# Supplementary Note: Sequential Mutations in a Nanobody Against an HxlR Family Regulator

The target is a DNA-binding HxlR family transcriptional regulator from *Methanococcus maripaludis*.

Target sequence: MILKLINKKHVKEILYLLNSADELYFAEICKNIPEAHNGSINRTLQELYDFKMVSKREEGTTKLSKTFYSISILGMESLKFYELEEKLEEKYCTNGPII

Starting nanobody, numbered sequentially along the chain: QVQLVESGGGLVQAGGSLRLSCAVSGRSVFGLSIGWFRQAPGKEREFVATIQAIGGSTLYADSVKGRFTISRDTAKNMVFLQMNSLKIEDTALYYCAVLIYRSSPSSPGPSDAVYWGQGTQVTVSS

A model of the two together, with the target as the first chain:
């Protein structure tokens, strides 16, 4: 379910990072999200790949291969949920204290 | 893929104002960190201002704080640089750029740019 996935930890940052580039390999992704543990990023990338929000391309033929990630069309369109959230909060939730 | 086109440059007297525009195609500006850079003759390209993808927070070079304002219009898919109280030293070729996203805020350098526009000239005269 899209909304469940895009609300998981680091998904927002990963999607925006991949949206800012053509493709990035795993170490580049980790470098730009230093607050996240590499194992968490790797698992999250696999979830995004399985859901088709990211694509991956492997380079190499042995256990030394590199995996390159890019945002898919579904991933890019999913950013509209974050945009709508920001717009709604700005319009209806920032007018002062909620009593 | 992503294209950036700057406009709004020109000749202006010191103390005057200009508004630069950056039209973005191929991707929504909402999901992008966009920055303005400038290059004066004989100098390196330097950071001016950025607006971040998440939250739309802004950062400015110390030399322009209080005078320049970066903003975006997601409906028009544009980013703007409002330049007030212009000084002769603001004379430069101004570029907009798509920046690689970072979760930690810091002033970006030119090496953080993934896509560049062609630039628009701003000339400030006395």
């Amino acid at each position: 379910m899209i909304l469940k996935l895009i609300n998981k930890k680091h998904v927002k940052e990963i999607l925006y990072l991949l949206n800012s580039a053509d493709e990035l390999y795993f170490a580049e992704i980790c470098k730009n999200i230093p607050e996240a543990h590499n194992g968490s990023i790797n698992r999250t990338l696999q979830e995004l790949y399985d859901f088709k929000m990211v694509s991956k391309r492997e380079e190499g033929t042995t256990k030394l291969s590199k995996t390159f990630y890019s945002i898919s069309i579904l991933g890019m369109e999913s950013l509209k949920f974050y945009e709508l959230e920001e717009k709604l909060e700005e319009k209806y939730c920032t007018n002062g204290p909620i009593i | 893929q992503v294209q950036l086109v700057e406009s709004g440059g020109g000749l202006v007297q010191a103390g005057g104002s200009l508004r630069l525009s950056c039209a973005v195609s191929g991707r929504s500006v909402f999901g992008l960190s966009i920055g303005w850079f400038r290059q004066a003759p004989g100098k390196e390209r330097e950071f001016v201002a950025t607006i971040q993808a998440i939250g739309g927070s802004t950062l400015y070079a110390d030399s322009v704080k209080g005078r320049f304002t970066i903003s975006r219009d997601t409906a028009k898919n544009m980013v703007f640089l409002q330049m007030n109280s212009l000084k002769i030293e603001d004379t430069a070729l101004y570029y907009c750029a798509v920046l690689i996203y970072r979760s930690s805020p810091s002033s970006p350098g030119p090496s953080d740019a993934v896509y560049w526009g062609q630039g628009t000239q701003v000339t400030v005269s006395s």

All structures and binding outcomes described here are computed by structure prediction; none has been measured.

## Y101L

The first mutant changes Tyr101, in CDR3 of the starting nanobody, to leucine. The mutation is predicted to be harmful, and the starting design remains the current lead. Tyr101 lies against target residues Glu13, Tyr16 and Leu17, and its backbone hydrogen-bonds to Ser20. Leu101 keeps only the contact with Leu17, and the hydrogen bond from binder Ser103 to target Glu35 also disappears. Leucine is hydrophobic but has no aromatic ring, which probably leaves Tyr16 poorly covered.

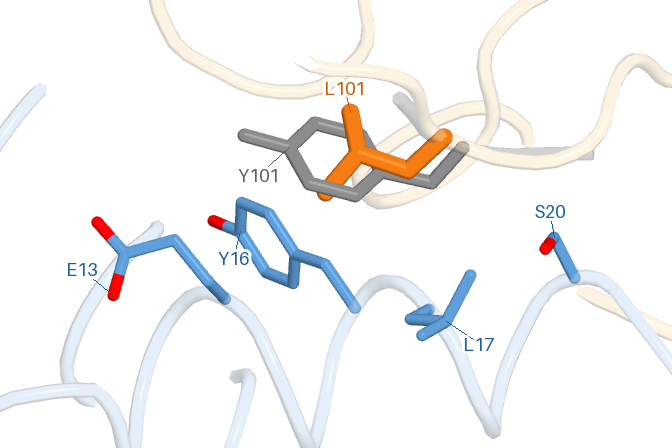
Close-up of Y101L with target residues Glu13, Tyr16, Leu17 and Ser20; the old side chain is gray, the new one orange and the target blue. Only one of the repeated predictions is pictured each time, with dashes for its possible hydrogen bonds; the text goes by what most predictions agree on, which may be fewer bonds.

## F30L/G56S

This mutant pairs F30L in CDR1 with G56S in CDR2. Predicted affinity increases, and both mutations are carried forward in the new current lead. The contacts do not explain the gain. Phe30 touches target residues Tyr16, Tyr82, Glu83 and Glu86, whereas Leu30 retains only Glu83. Gly56 makes marginal contact with Glu86, and Ser56 has no steady partner. Which mutation helps is unresolved.

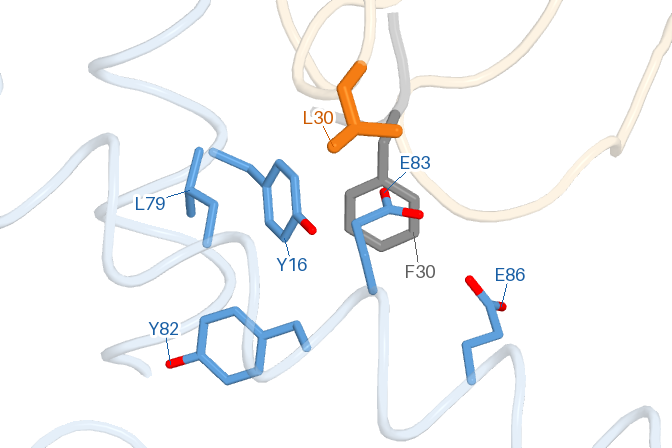
Close-up of F30L with target residues Tyr16, Leu79, Tyr82, Glu83 and Glu86.

## R27I

Here Arg27, in CDR1, becomes isoleucine. The mutation is computed to be strongly unfavorable and is not kept. In the current lead, the Arg27 side chain hydrogen-bonds to the backbone of target Asn19 and rests against Met76. The model finds no reliable placement for the mutant, so no new contacts can be described. Isoleucine cannot form a side-chain hydrogen bond, and losing that link to Asn19 is a likely reason for the drop.

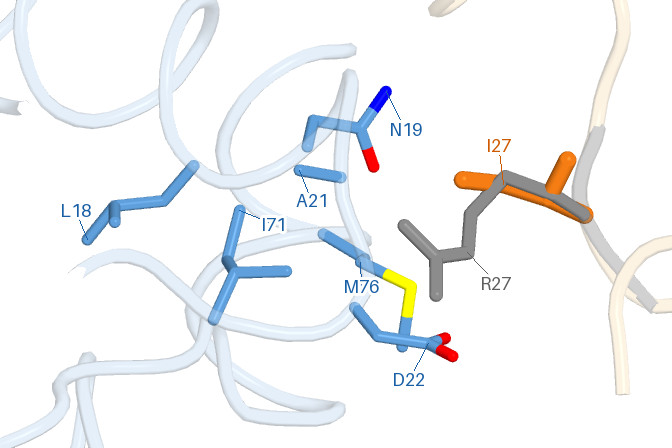
Close-up of R27I, laid onto the earlier design's pose, with target residues Leu18, Asn19, Ala21, Asp22, Ile71 and Met76.

## L32S/L99K/Y101R

Three mutations are combined: L32S in CDR1, and L99K and Y101R in CDR3. Predicted affinity decreases sharply, and the current lead stands. Leu32 sits at the edge of target residues Asn19 and Ser20, and Leu99 only grazes Ser20. Tyr101 is more engaged, with its ring on Tyr16 and its backbone hydrogen-bonded to Ser20. The mutant has no dependable predicted pose. Replacing the tyrosine ring with a charged chain may contribute, but the three effects cannot be separated.

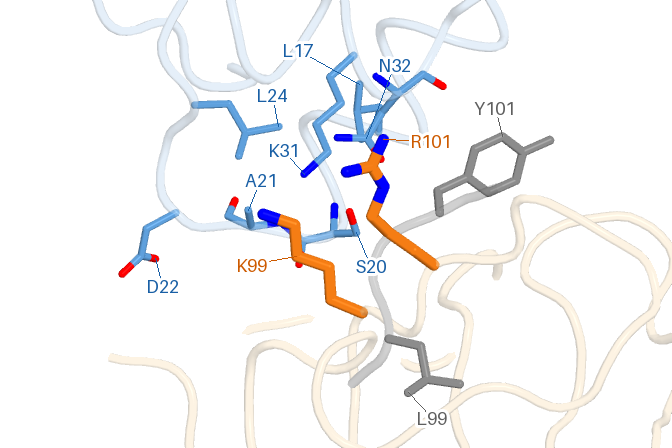
Close-up of Y101R and L99K, laid onto the earlier design's pose, with target residues Leu17, Ser20, Ala21, Asp22, Leu24, Lys31 and Asn32.

## I100A

Ile100, in CDR3, is shortened to alanine. This single mutation is predicted to be very harmful, so isoleucine stays. Ile100 contacts target residues Leu17 and Asn32 in the current lead, and the mutant yields no trustworthy pose. Alanine is still nonpolar but much smaller, which suggests that Leu17 needs more hydrophobic cover than a single methyl group provides.

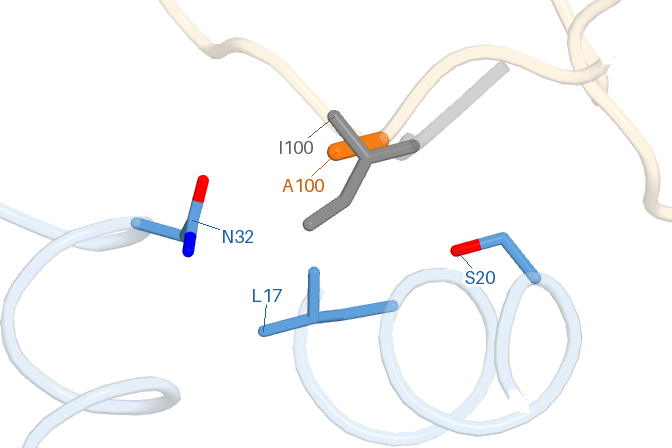
Close-up of I100A with target residues Leu17, Ser20 and Asn32.

## Y101K

Tyr101 is now replaced by lysine, with no other change. The mutation is computed to be highly unfavorable, and the current lead is unchanged. Tyr101 covers target Tyr16 while its backbone hydrogen-bonds to Ser20; with lysine, the model no longer settles on an interface. Lysine offers a flexible charged chain in place of a ring, probably a poor substitute against Tyr16.

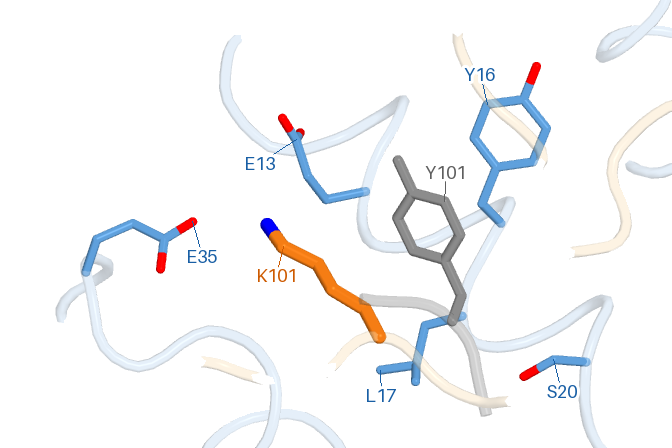
Close-up of Y101K with target residues Glu13, Tyr16, Leu17, Ser20 and Glu35.

## L32P/V114L

This mutant joins L32P in CDR1 to V114L in CDR3. A large decrease in affinity is predicted, and neither mutation is retained. Leu32 makes only light contact with target residues Asn19 and Ser20, while Val114 sits on Ala21. No convincing pose is predicted for the mutant. Proline restricts the backbone and could disturb CDR1, but the bulkier Leu114 could equally be involved.

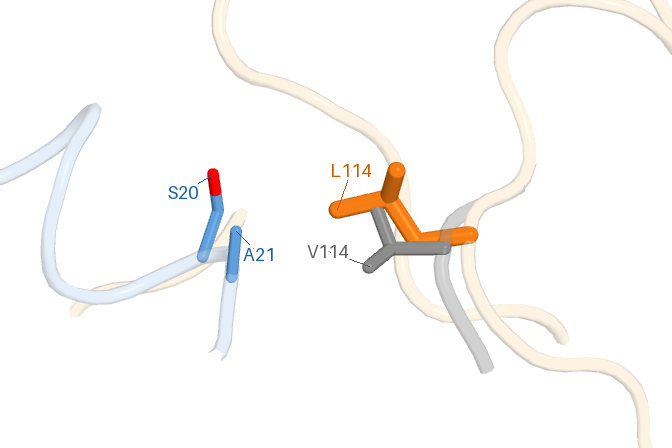
Close-up of V114L with target residues Ser20 and Ala21.

## L30I/Y101S

L30I in CDR1 is tested alongside Y101S in CDR3. Together they are predicted to be harmful, and the current lead is kept. Ile30 still touches target Glu83. Ser101 still reaches Tyr16, and its backbone keeps the hydrogen bond to Ser20. Ile100 gains Leu24 and Ser103 gains Glu13, but Arg27 leaves Met76 and Tyr115 loses its hydrogen bond to the backbone of Asp22. Serine's small side chain probably covers Tyr16 less fully than tyrosine does, although L30I may also matter.

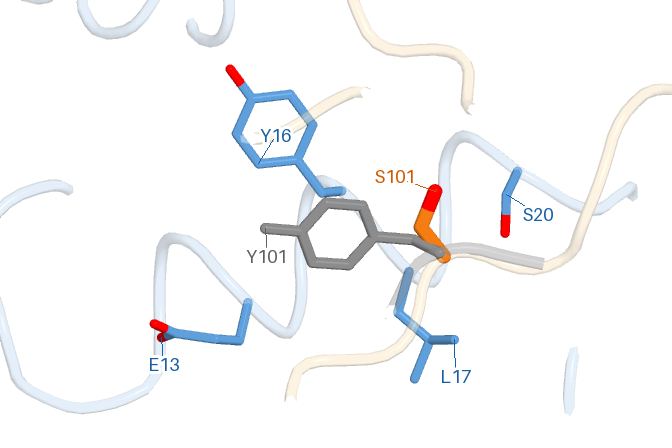
Close-up of Y101S with target residues Glu13, Tyr16, Leu17 and Ser20.

## L30Y/G31N/V114Q

Two neighboring CDR1 mutations, L30Y and G31N, are combined with V114Q in CDR3. Predicted affinity increases, and all three enter the new current lead. Tyr30 keeps the Glu83 contact and adds a hydrogen bond to target Glu86. Asn31 preserves the backbone hydrogen bond to Asn19 that Gly31 makes, and adds a hydrogen bond to Tyr16 and contact with Leu79. Gln114 stays on Ala21, and Arg27 gains a further hydrogen bond to Asn19. The added polar contacts in CDR1 plausibly help, but the gain belongs to the group.

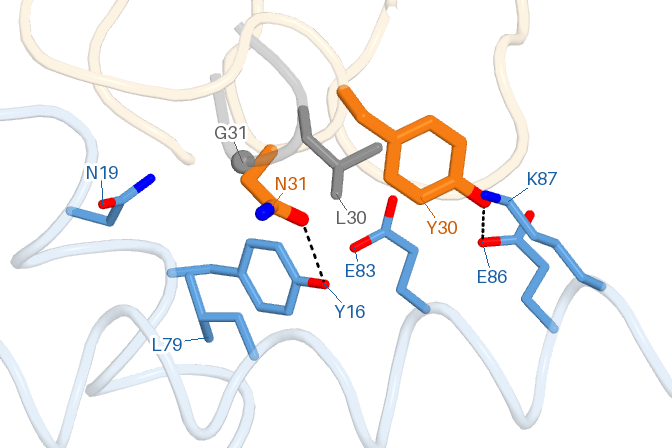
Close-up of G31N and L30Y with target residues Tyr16, Asn19, Leu79, Glu83, Glu86 and Lys87.

## Y115W

Tyr115, near the end of CDR3, becomes tryptophan. This mutation is predicted to be helpful on its own, and it joins the current lead. Tyr115 contacts target residues Ala21 and Asp22 and hydrogen-bonds to the backbone of Asp22. Trp115 gives up that hydrogen bond but extends its contact to Ser20. Arg27 now hydrogen-bonds to the backbone of Ala21, while its extra bond to Asn19 and the one from Tyr30 to Glu86 are lost. The larger aromatic surface of tryptophan may outweigh these losses.

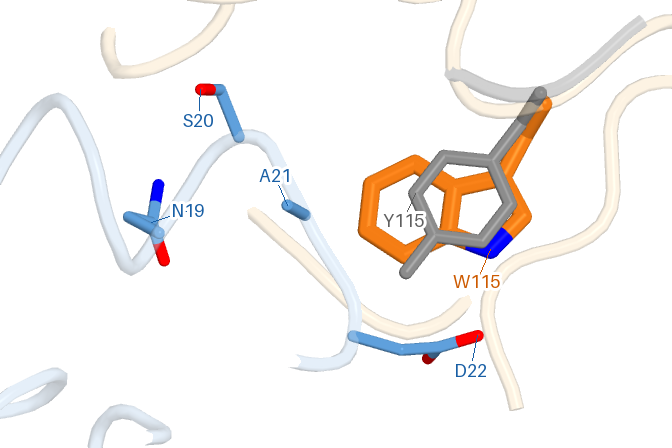
Close-up of Y115W with target residues Asn19, Ser20, Ala21 and Asp22.

## Y101L/W115K

Both aromatic residues of CDR3 are replaced here, Tyr101 by leucine and Trp115 by lysine. The pair is computed to be strongly unfavorable, so both rings stay. Tyr101 covers target residues Tyr16 and Leu17, and Trp115 covers Ser20, Ala21 and Asp22; the mutant has no reliable pose. Y101L is already predicted to be harmful alone in the starting design. Losing the broad tryptophan surface probably adds to the damage, though W115K is not isolated.

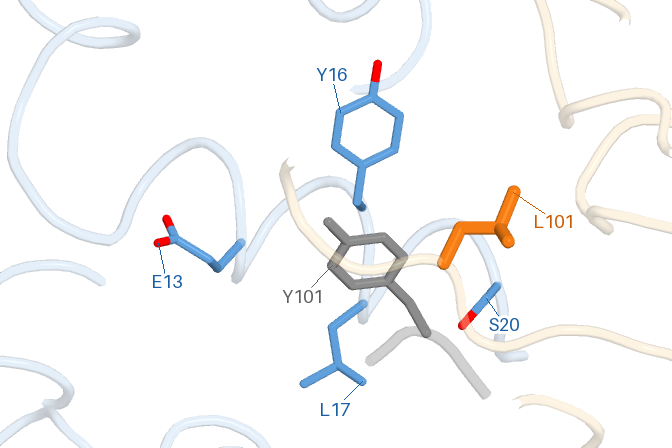
Close-up of Y101L with target residues Glu13, Tyr16, Leu17 and Ser20.

## R27K/L99V

This mutant carries R27K in CDR1 and L99V in CDR3. The pair is predicted to be harmless, with affinity essentially unchanged, and the current lead is retained. Lys27 keeps the hydrogen bond to the backbone of target Asn19 and adds another to that residue, but loses the backbone of Ala21 and the contact with Met76. Val99, like Leu99, only skims Ser20. Lysine shares arginine's positive charge and hydrogen-bonding ability, which likely explains the tolerance.

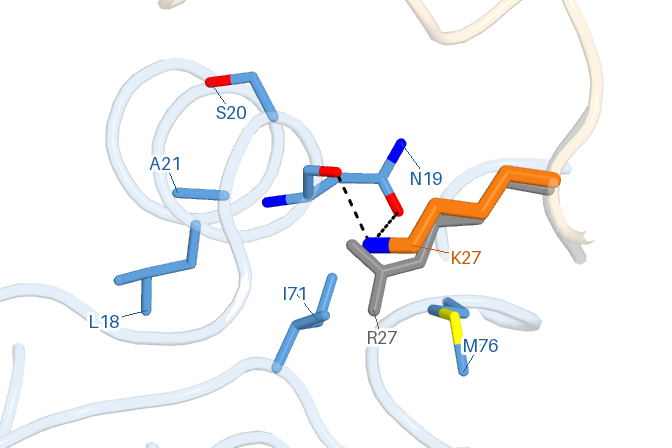
Close-up of R27K with target residues Leu18, Asn19, Ser20, Ala21, Ile71 and Met76.

## L99I/Q114F

Two CDR3 mutations, L99I and Q114F, are tested together. They are predicted to be very harmful, and neither is carried forward. Ile99 remains at the margin of target Ser20. Gln114 touches Ser20 and Ala21, whereas Phe114 touches Ala21 and Leu24. Val98 gains Ser20, and Arg27 loses its hydrogen bond to the backbone of Ala21. These modest shifts do not account for so large a drop.

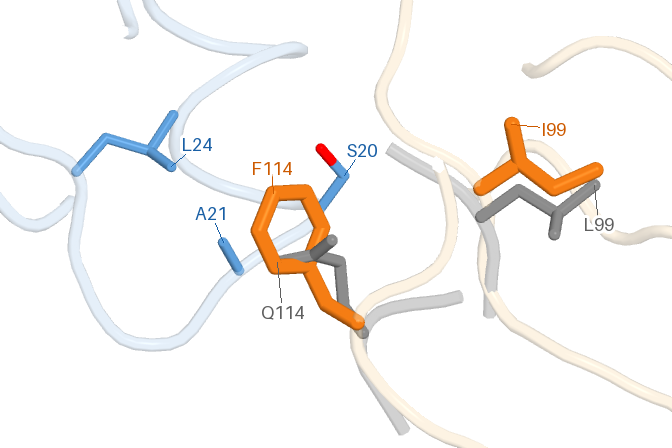
Close-up of Q114F and L99I with target residues Ser20, Ala21 and Leu24.

## Y30H/Y101N

Tyr30 becomes histidine and Tyr101 becomes asparagine. Predicted affinity decreases, leaving the current lead in place. His30 holds its contact with target Glu83 and gains a hydrogen bond to Glu86. Asn101 keeps Tyr16 and the backbone hydrogen bond to Ser20 but loses Leu17. Ile100 gains Leu24 and Arg102 gains Asn32, while Arg27 loses the backbone of Ala21. A small polar side chain at 101 is a likely weakness, but the two mutations are not separated.

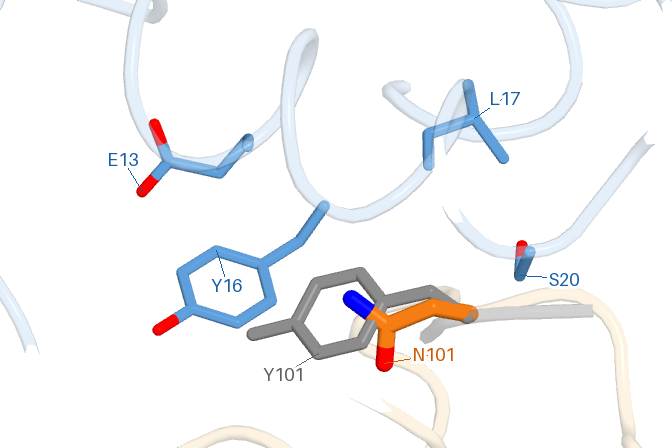
Close-up of Y101N with target residues Glu13, Tyr16, Leu17 and Ser20.

## Y30F/Y101F

Both tyrosines are changed to phenylalanine. The double mutant is computed to be neutral, and the current lead keeps its tyrosines. Phe30 contacts target residues Glu83, Glu86 and Lys87. Phe101 retains Tyr16, Leu17 and the backbone hydrogen bond to Ser20, and adds Glu13. Arg27 exchanges the backbone of Ala21 for a further hydrogen bond to Asn19. Phenylalanine preserves the ring and removes only the hydroxyl, so the aromatic surface probably matters more at 101 than the hydroxyl.

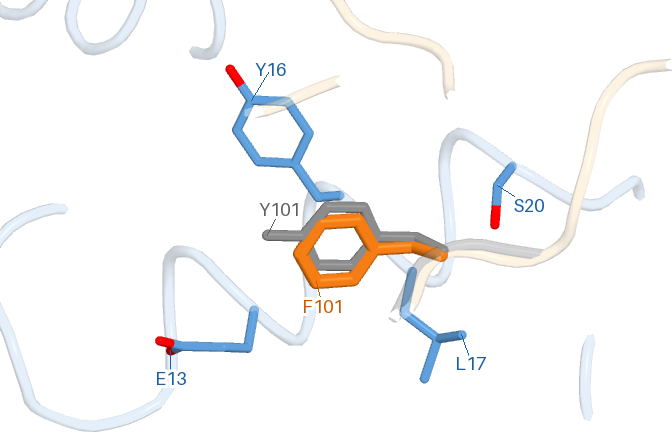
Close-up of Y101F with target residues Glu13, Tyr16, Leu17 and Ser20.

## I54L/I100Y

I54L in CDR2 is paired with I100Y in CDR3. No real change in affinity is predicted, and the current lead stands. Leu54 keeps the contacts of Ile54 with target residues Tyr16 and Glu86 and adds Tyr82. Tyr100 stays on Leu17 and reaches Ala21. Both replacements preserve substantial nonpolar surface, which may be why they are tolerated together.

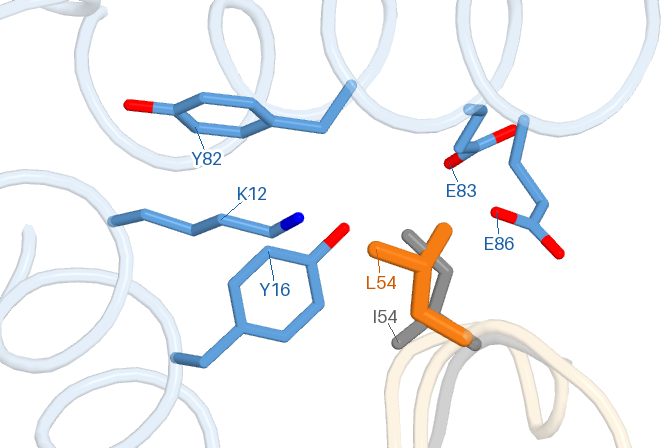
Close-up of I54L with target residues Lys12, Tyr16, Tyr82, Glu83 and Glu86.

## I100L/Y101E

Adjacent CDR3 residues change together: I100L and Y101E. The pair is predicted to be harmful and is not adopted. Leu100 keeps target Leu17 and adds Leu24. Glu101 retains Tyr16 and the backbone hydrogen bond to Ser20 but loses Leu17. New hydrogen bonds, from Tyr30 to Glu86 and between the backbones of Ser103 and Asn32, do not rescue the mutant. A charged, ringless side chain at 101 is the likelier problem, though I100L is not tested alone.

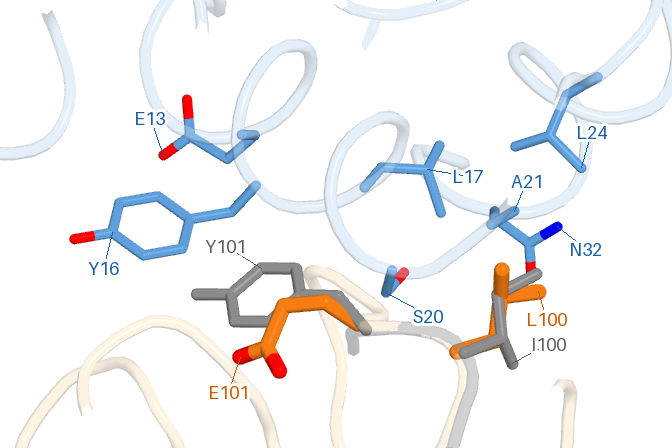
Close-up of Y101E and I100L with target residues Glu13, Tyr16, Leu17, Ser20, Ala21, Leu24 and Asn32.

## R27G/I100P/Y101K

This triple mutant combines R27G, I100P and Y101K. A steep fall in affinity is predicted, and the current lead is unchanged. The residues replaced supply hydrogen bonds to the backbones of target Asn19 and Ala21 (Arg27), contact with Leu17 (Ile100) and cover for Tyr16 and Leu17 (Tyr101). No credible pose remains. Y101K is already predicted to be very harmful alone in an earlier lead, so the added cost of the other two is unknown.

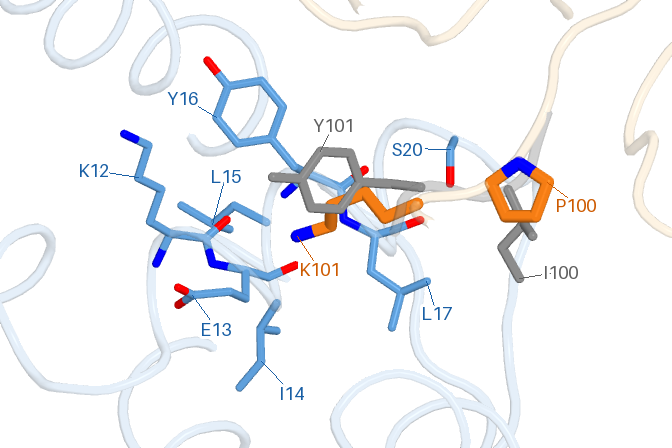
Close-up of Y101K and I100P, laid onto the earlier design's pose, with target residues Lys12, Glu13, Ile14, Leu15, Tyr16, Leu17 and Ser20.

## I54L/I100T

I54L returns, now accompanied by I100T. The combination is computed to be unfavorable, and both isoleucines remain. Leu54 again contacts target residues Tyr16, Tyr82 and Glu86. Thr100, however, makes only marginal contact with Leu17, Ser20 and Asn32, and Tyr101 loses Leu17. Because I54L is tolerated beside I100Y, suspicion falls on threonine, which is smaller and more polar than isoleucine.

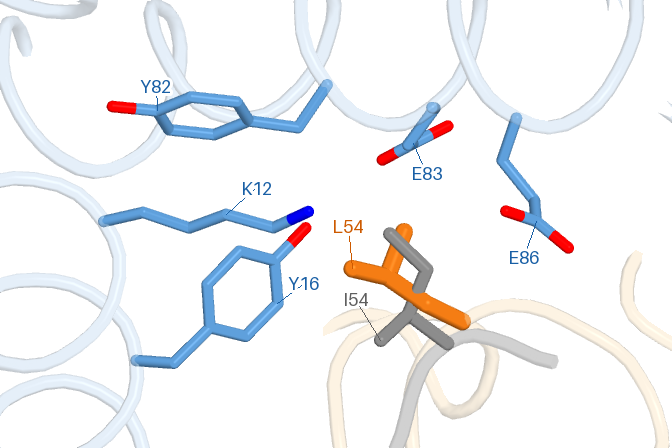
Close-up of I54L with target residues Lys12, Tyr16, Tyr82, Glu83 and Glu86.

## Overall best design

The best design is the lead established by Y115W. It differs from the starting nanobody by F30Y, G31N, G56S, V114Q and Y115W, and its predicted affinity is much higher.

Final nanobody: QVQLVESGGGLVQAGGSLRLSCAVSGRSVYNLSIGWFRQAPGKEREFVATIQAIGSSTLYADSVKGRFTISRDTAKNMVFLQMNSLKIEDTALYYCAVLIYRSSPSSPGPSDAQWWGQGTQVTVSS

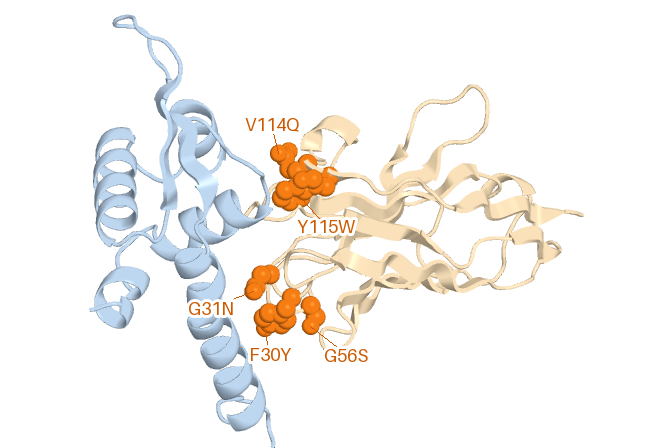
The whole final complex, with the target pale blue, the nanobody pale orange and the side chains that differ from the start shown as orange spheres.

## What this target wants from a binder

The predictions favor an aromatic residue at binder position 101, set against target Tyr16 and Leu17. Leucine and lysine are each harmful there alone, and every other ringless replacement appears in a losing combination; phenylalanine is tolerated alongside Y30F. Position 100 favors a sizeable, largely nonpolar side chain over Leu17. Alanine is clearly too small, and threonine also looks poor, whereas tyrosine is tolerated with I54L.

At position 27, the predictions favor a long, positively charged side chain that hydrogen-bonds to the backbone of target Asn19. Arginine does this, lysine appears adequate, and isoleucine does not serve. Position 115 favors tryptophan, whose broad surface covers Ser20, Ala21 and Asp22.

Other lessons are less certain. Tyr30 and Asn31 suit the stretch of target from Tyr16 to Glu86, but they arrive together with Gln114, so their separate value is unknown. At 114, leucine and phenylalanine occur only in strongly losing pairs, which makes added hydrophobic bulk a risk rather than a proven fault. Position 54 accepts leucine in one pair. The main things to avoid are losing the ring at 101, shrinking residue 100 and removing the hydrogen-bonding side chain at 27.